Designing a minibinder for a TPM domain-containing protein

A phenylalanine on a surface loop was the landmark of this site, on a TPM domain-containing protein from Bacteroidota. The starting binder, 89 residues long, gathered two helices around that ring and paired one strand with the edge of the target's sheet. Every structure here was computed, and every verdict on binding was inferred from those models without any measurement.

Target sequence: MPTARNFFDQTEQHMLIEAIAQAELETSGEIRLHIENFCFGNEIKRSEKVFTKLNMHKTKERNGVLIYIATFSKKIAVVGDEGIHQKLGNEFWQKLVNELIKDFRENRKAPALAKCILACGEQLGKFFPIKSDDENELTNTISF

Starting binder: VTKFTEEEIREFLELFLDFLEQMRELEEDERDGDDDDGPRGYVVAFDWDGDREARIRWTNDDDYDDDLDDIEKFLNFFISMLYKLLFID

Folding the sequences together gives this model.
């Protein structure tokens, strides 16, 4: 049974962790992947709650990005905070989700998430480059 | 002959306990109300196994209606799995 903790095998988890680390290398922004089993009802509201529970709203530039997955509910959400959305606009998010949906439905879930993470990181690096006084996140892990 | 391995049974029990905890969290969130500190940007959301179109929304829009059917769906899943676990052959 595909639970949140075994939805991706260890190779796939390493791919995703490395994608997060790569995406955050040159930005003050934060990217997190949260995977849980169930989302009751509205995945938009749940992902916003998770965003807050992970303290992602506390970035200086409001530039956090959460990728939320509910495995048994088969729901996914990508949350971009105010700072990053003001830079990117709707066309970026629409393109991002269209590619993600296609690959998820074709069972290429880990590569699709890695592409999504790296796409967000590229934009974060462009608009929110790391400053000399920004210290690194020490650990970029998947939240469960 | 058992239809499920010990590992499968353990995974099922862990999943069911998590389902109960997430239901408790949902009830807790409703009592606390919404936090004003949440994200103030956009959410892109979709069901990867469903027919629904992807949704892009500004946070704090209050309008999705497909709630609660998921709870009943998952209860039926757990009942079905419990029935299968009780079946020996």
């Amino acid at each position: 049974m595909p639970t949140a903790r075994n939805f991706f095998d260890q190779t796939e988890q390493h791919m995703l962790i490395e994608a997060i680390a790569q995406a955050e290398l040159e930005t003050s922004g934060e990217i997190r992947l949260h995977i849980e089993n169930f989302c009751f009802g509205n995945e938009i509201k749940r992902s916003e709650k998770v965003f807050t529970k992970l303290n992602m709203h506390k970035t200086k530039e409001r530039n956090g990005v959460l990728i939320y997955i509910a495995t048994f509910s088969k729901k996914i959400a990508v949350v971009g905070d105010e700072g990053i959305h003001q830079k990117l606009g709707n066309e970026f998010w629409q393109k991002l989700v269209n590619e993600l949906i296609k690959d998820f439905r074709e069972n290429r879930k880990a590569p699709a998430l890695a592409k999504c993470i790296l796409a967000c990181g590229e934009q974060l690096g462009k608009f929110f480059p790391i400053k000399s006084d920004d210290e690194n996140e020490l650990t970029n892990t998947i939240s469960f | 002959v058992t239809k499920f391995t010990e590992e499968e049974i353990r995974e099922f029990l862990e999943l069911f306990l998590d389902f109960l905890e997430q239901m408790r969290e949902l009830e807790e969130d409703e009592r606390d109300g919404d936090d004003d500190d949440g994200p103030r940007g956009y959410v892109v959301a979709f069901d990867w196994d469903g027919d629904r179109e992807a949704r892009i929304r500004w946070t704090n829009d209050d309008d999705y209606d497909d709630d609660l059917d998921d709870i009943e769906k998952f209860l039926n899943f757990f009942i079905s799995m419990l029935y299968k676990l009780l079946f020996i052959d």

The landmark was target Phe40. Each variant was made from the current lead, initially the starting binder, and compared with it. Substitutions always refer to the binder.

1. R40K left predicted affinity about level and was not kept. Binder Arg40, in a loop, had touched target Glu82 and sat near the like charge of target Arg62. Lysine lost both contacts but preserved the backbone hydrogen bond to target Asp81, so a loss and a relief may have cancelled.

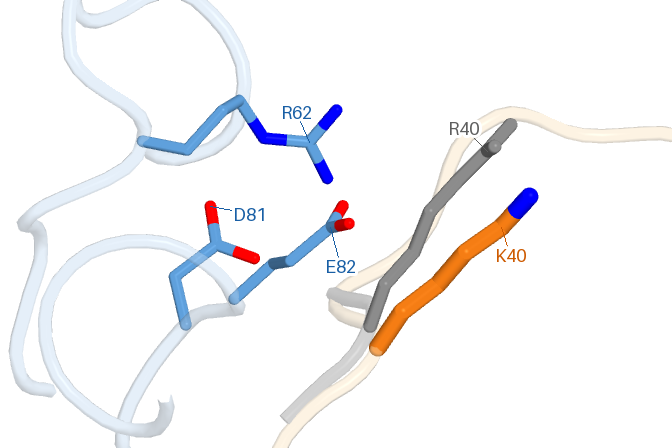
R40K beside target Arg62, Asp81 and Glu82, with the old side chain gray, the new one orange and target residues blue. Only one of the repeated predictions is pictured each time, with dashes for its possible hydrogen bonds; the discussion ignores those that don't recur across predictions.

2. I56L with F77N was predicted to bind more weakly. Binder Ile56, on the second strand, had rested against target Trp93 and Gln94, while Phe77, on the second helix, had grazed target Met1. The variant could not be placed reliably, and neither substitution could be blamed individually.

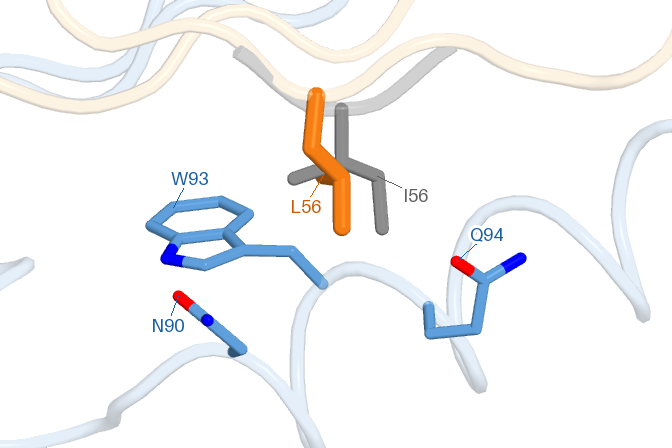
I56L with target Asn90, Trp93 and Gln94.

3. T59V with F77G was inferior by the score. Binder Thr59, in a loop, had lain against target Glu48. Valine removed its hydroxyl, and glycine, a poor helix former, removed the ring at 77. Either might have hurt, but the pose was too uncertain to tell.

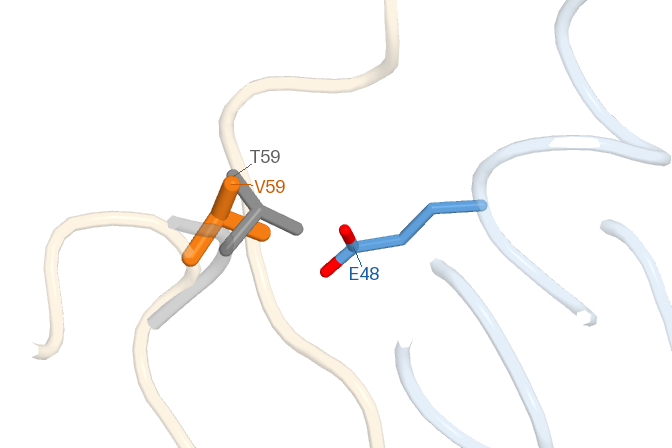
T59V beside target Glu48.

4. G41L was predicted to bind more tightly and became the current lead. Binder Gly41, just before the first strand, had only brushed the target. Leucine reached target Glu48, Phe51, Val79 and Asp81, probably filling a partly hydrophobic space that glycine left empty. This apparently outweighed nearby losses, including the backbone hydrogen bond from binder Gly38 to target Arg62.

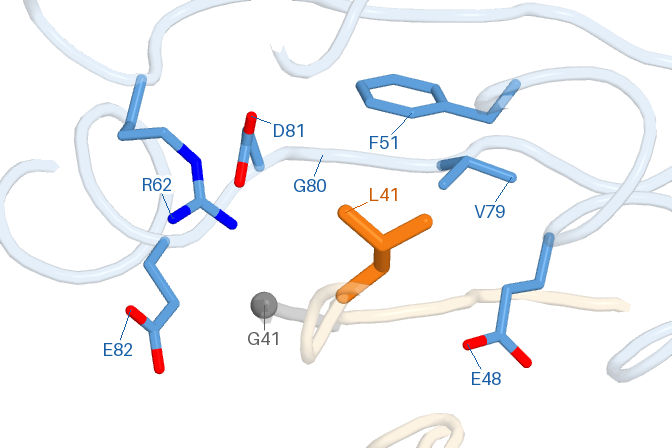
G41L among target Glu48, Phe51, Val79 and Asp81.

5. L15V with D65A made little difference to predicted affinity and was set aside. On the binder's first helix, valine still met target Asn37 and Phe38 but no longer reached Met1. Alanine at loop position 65 gave up a marginal contact with target Asn42. Both lost contacts seemed dispensable.

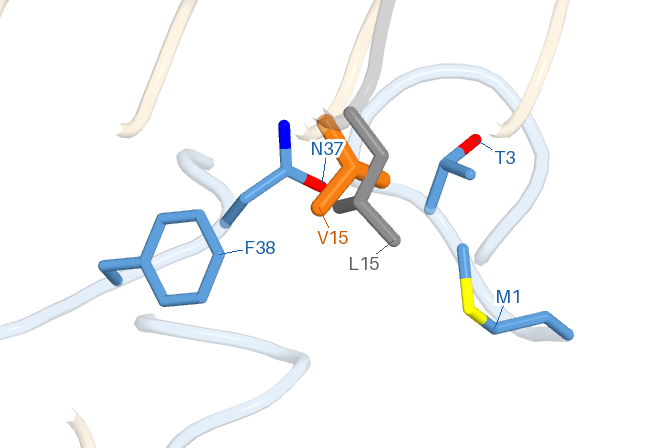
L15V near target Met1, Asn37 and Phe38.

6. T59S was roughly equal by the score, so threonine stayed. In the current lead, binder Thr59 touched target Ile44 and Glu48. Serine lost the isoleucine contact but formed a hydrogen bond to the glutamate, plausibly an even trade.

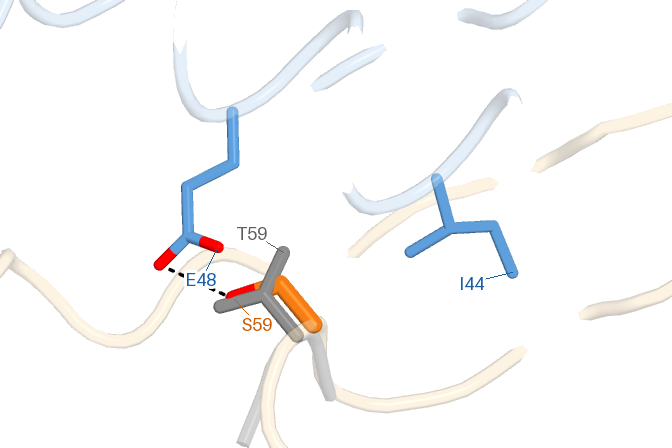
T59S with target Ile44 and Glu48.

7. With R55P, predicted affinity fell. Binder Arg55, on the second strand, had formed a salt bridge with target Glu43, whereas proline made no lasting contact. Proline also lacks a backbone NH and may have distorted the strand. Further away, binder Tyr42 lost its hold on target Asn90 and Trp93.

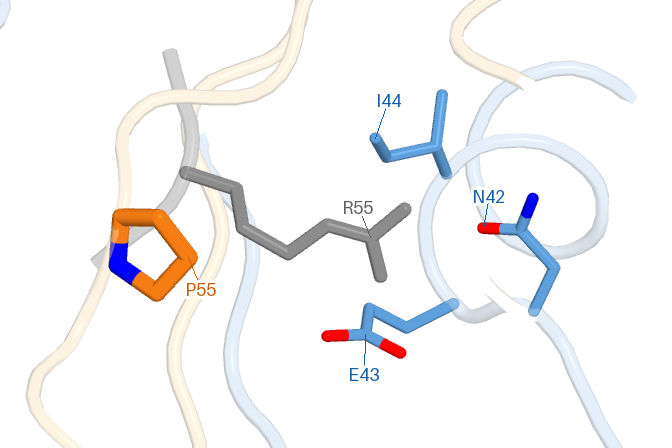
R55P near target Asn42, Glu43 and Ile44.

8. W48K with R52Q was predicted to bind far more weakly, and no dependable pose emerged. Binder Trp48, in the loop after the first strand, had nestled among target Phe7, Ile69, Ile76, Phe104 and their neighbors, including three lysines. A charged lysine probably suited that hydrophobic, positively edged pocket poorly. However, R52Q also removed the charge that paired with target Glu43, so the tryptophan's share was not isolated.

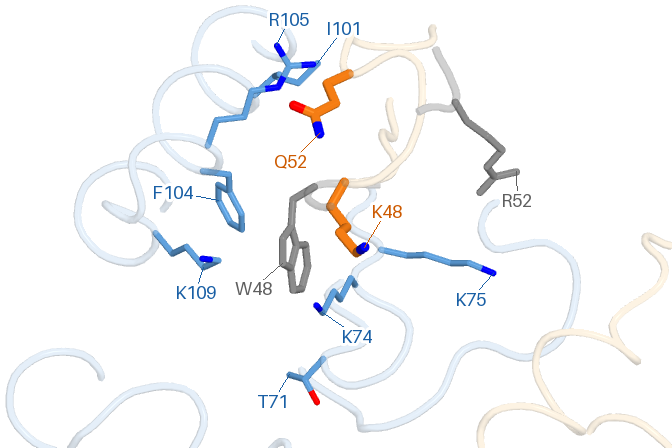
W48K and R52Q laid onto the earlier design's pose, with target Lys74, Lys75, Phe104 and Arg105.

9. T59L was inferior by the score. Leucine kept neither of binder Thr59's contacts, with target Ile44 and Glu48, and binder Phe46 slipped away from target Phe104. Since serine had been tolerated, position 59 seemed to prefer a small, hydroxyl-bearing side chain beside the glutamate.

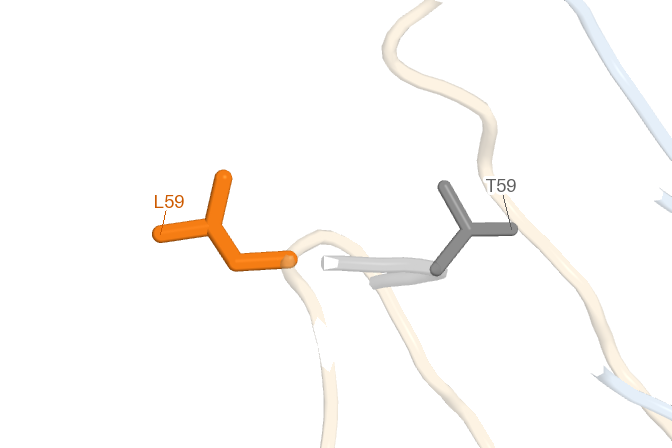
T59L, with the old binder laid onto the new pose and no target residue close enough to draw.

10. V44A left predicted affinity essentially unchanged and was not adopted. On the binder's first strand, alanine lost valine's contact with target Trp93 but still touched Val97 and paired with the backbone of Val78. That main-chain bond apparently mattered more here than side-chain bulk.

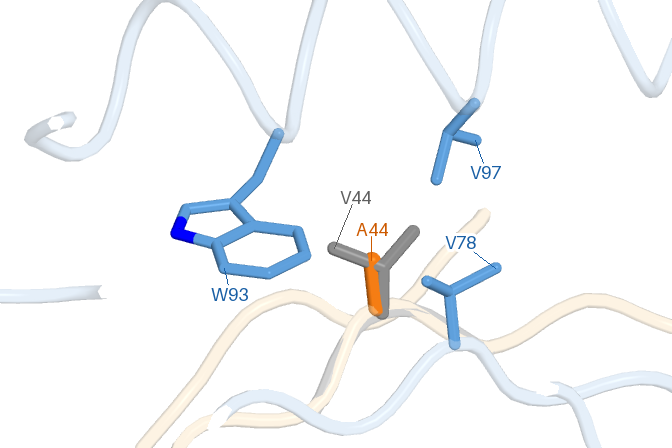
V44A with target Val78, Trp93 and Val97.

11. With P39R and D67P, predicted affinity rose, and both passed into the current lead. At binder loop position 39, arginine kept proline's contact with target His57 and added Arg62, despite their like charges. On the second helix, Pro67 exchanged aspartate's backbone hydrogen bond to target Gly41 for packing against Phe40. Binder Leu26 also met that ring, so better burial of it was a plausible explanation, although the two substitutions were never separated.

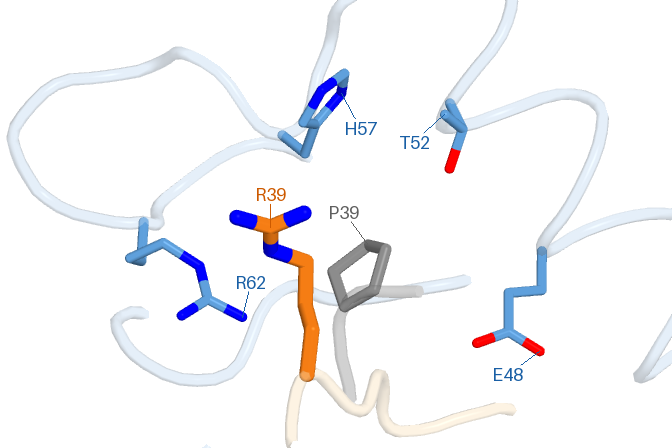
P39R near target His57 and Arg62.

12. L41E with F46L was far inferior by the score. Binder Glu41 still touched target Phe51 and Val79 but brought a negative charge close to target Glu48. On the first strand, binder Phe46 had packed against target Ile76, Val97, Leu100, Ile101 and Phe104, and leucine retained packing only with Val97 and Ile101. Repulsion and an underfilled pocket could both have contributed.

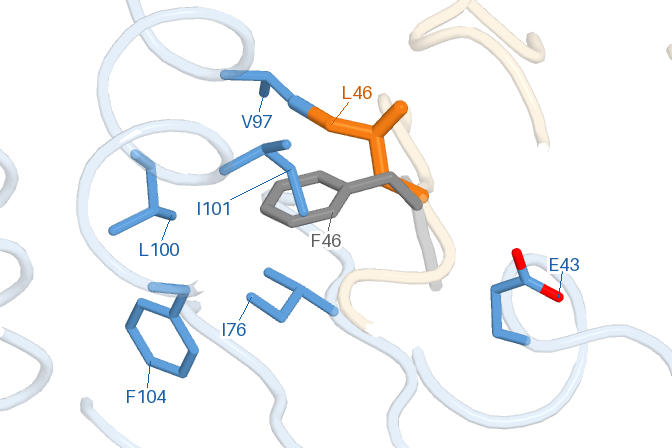
F46L among target Ile76, Val97, Leu100, Ile101 and Phe104.

13. F46A was predicted to bind much more weakly. Alanine maintained the backbone bond to target Ile76, but its packing shrank to Ile101 alone. Binder Arg40 also lost its salt bridge to target Glu82, and Tyr42 lost target Asn90 and Trp93. Strand pairing evidently could not make up for the missing ring.

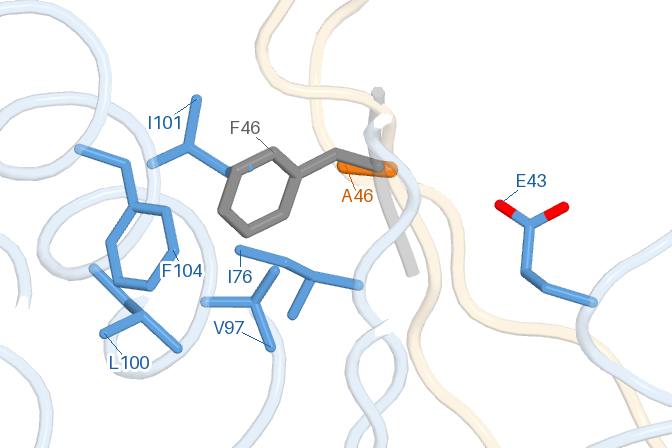
F46A with target Ile76, Val97, Leu100, Ile101 and Phe104.

14. Predicted affinity fell with F77R. Arginine touched target Met1 and Phe72 just as binder Phe77 had, so those contacts did not explain the result. A charge may have been unwelcome against these nonpolar side chains, and elsewhere binder Leu26 lost target Phe40.

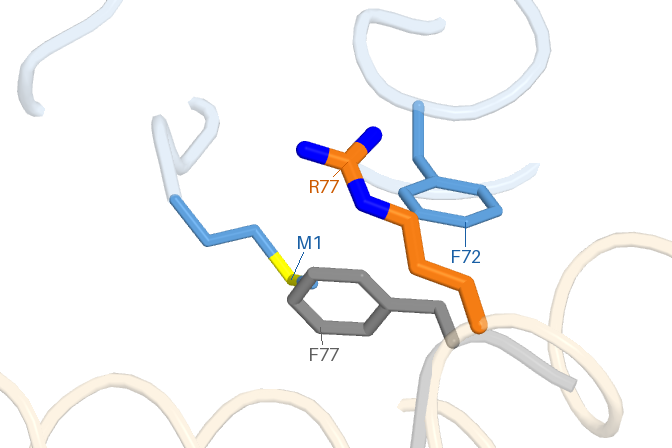
F77R beside target Met1 and Phe72.

15. F74V was about even by the score and was not carried forward. Valine, on the binder's second helix, reached target Phe38 and Phe72 as phenylalanine had. A smaller hydrophobic side chain appeared sufficient here.

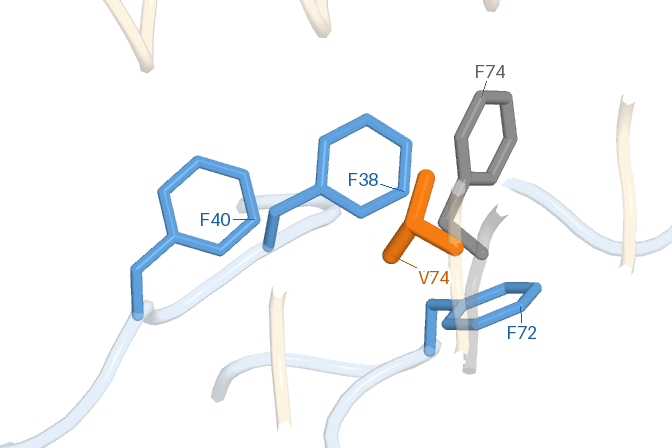
F74V near target Phe38, Phe40 and Phe72.

16. M23V with F46A was predicted to bind more weakly. Binder Val23, on the first helix, preserved methionine's contact with target Phe40, while Ala46 again packed only against target Ile101. The emptied pocket was the likely cause. The fall was milder than with F46A alone, a difference the contacts did not clearly explain.

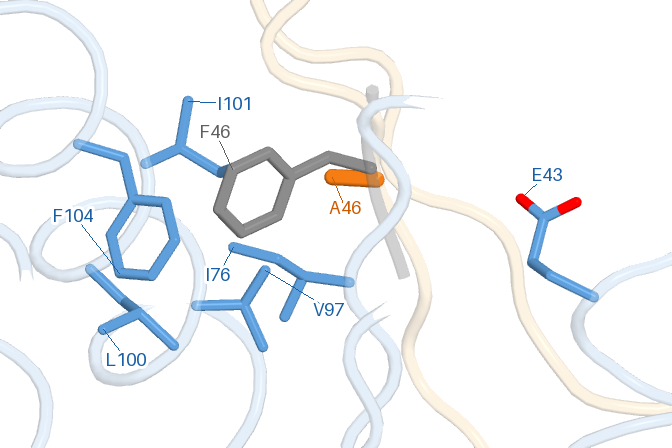
F46A facing target Ile76, Val97, Leu100, Ile101 and Phe104.

17. Y42L was inferior by the score. On the binder's first strand, leucine kept tyrosine's backbone pairing with target Gly80 and its packing against His85 and Trp93. It lost the hydrogen bond to target Asn90, and binder Arg40 lost its bridge to target Glu82. The position seemed to need more than hydrophobic bulk.

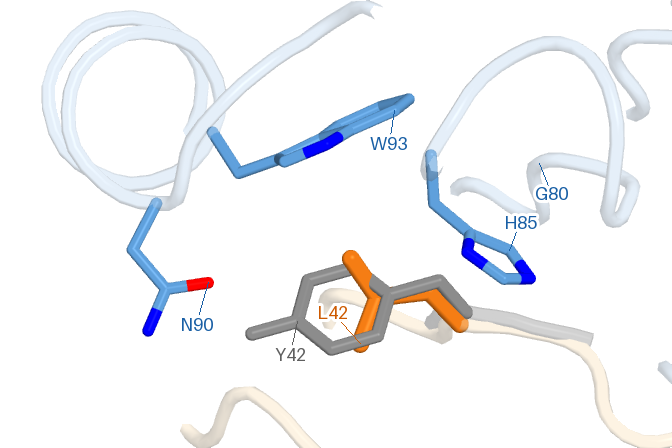
Y42L with target Gly80, His85, Asn90 and Trp93.

18. Q22R with D47S was predicted to bind more tightly, and both were kept. On the binder's first helix, Arg22 retained glutamine's contacts with target Phe38 and Phe40 and added a salt bridge to Glu36, though it approached the like charge of Arg46. On the first strand, Ser47 removed a negative charge near target Glu43 and gained a hydrogen bond to the backbone of target Lys74. Either substitution could have supplied the gain.

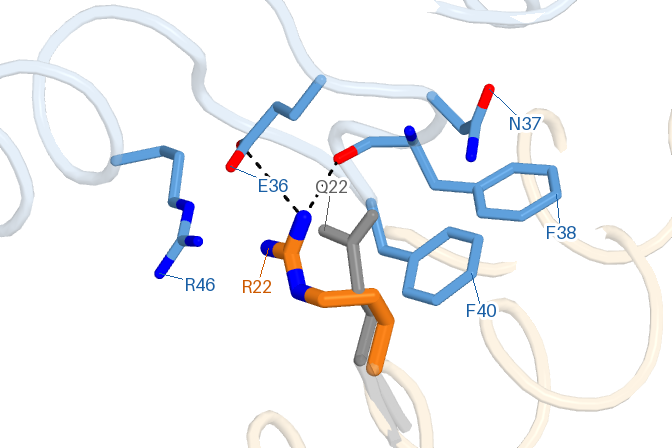
Q22R among target Glu36, Phe38, Phe40 and Arg46.

This last variant was the best overall, carrying Q22R, P39R, G41L, D47S and D67P. Its interface was modelled with confidence, and it was predicted to bind far more tightly than the starting binder.

Final binder: VTKFTEEEIREFLELFLDFLERMRELEEDERDGDDDDGRRLYVVAFSWDGDREARIRWTNDDDYDDPLDDIEKFLNFFISMLYKLLFID

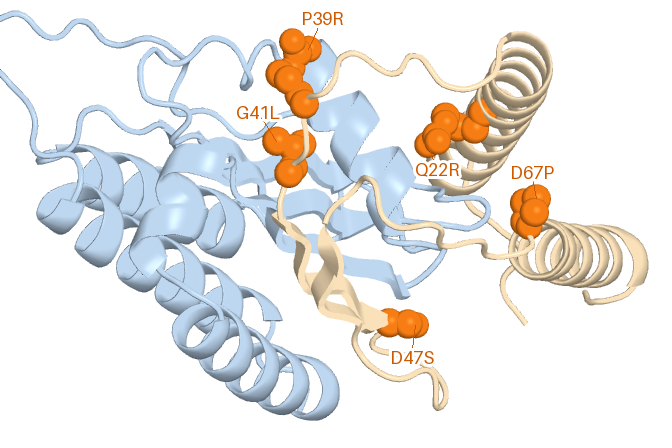
The final complex, with the target pale blue, the binder pale orange and side chains that differ from the start as orange spheres.

The predictions favored a binder strand paired with target Ile76, Val78 and Gly80, with well-fitted side chains along it. Binder position 46 needed a large hydrophobic ring, position 41 did better with leucine than glycine, and position 42 preferred tyrosine, which could both pack and hydrogen-bond. Trp48 filled a broad pocket and looked worth preserving, though it was never changed alone.

Around target Phe38, Phe40 and Phe72, the models favored a largely nonpolar helical face, including Phe77, with room for smaller residues at binder positions 15 and 74. Near the target's glutamates they favored Arg55 and a small hydroxyl at 59. Arg22 with Ser47, and Arg39 with Pro67, were supported only as pairs. The predictions argued against shrinking Phe46 or placing proline at 55, leucine at 42 or 59, or arginine at 77, and less directly against acidic side chains beside target Glu43 and Glu48.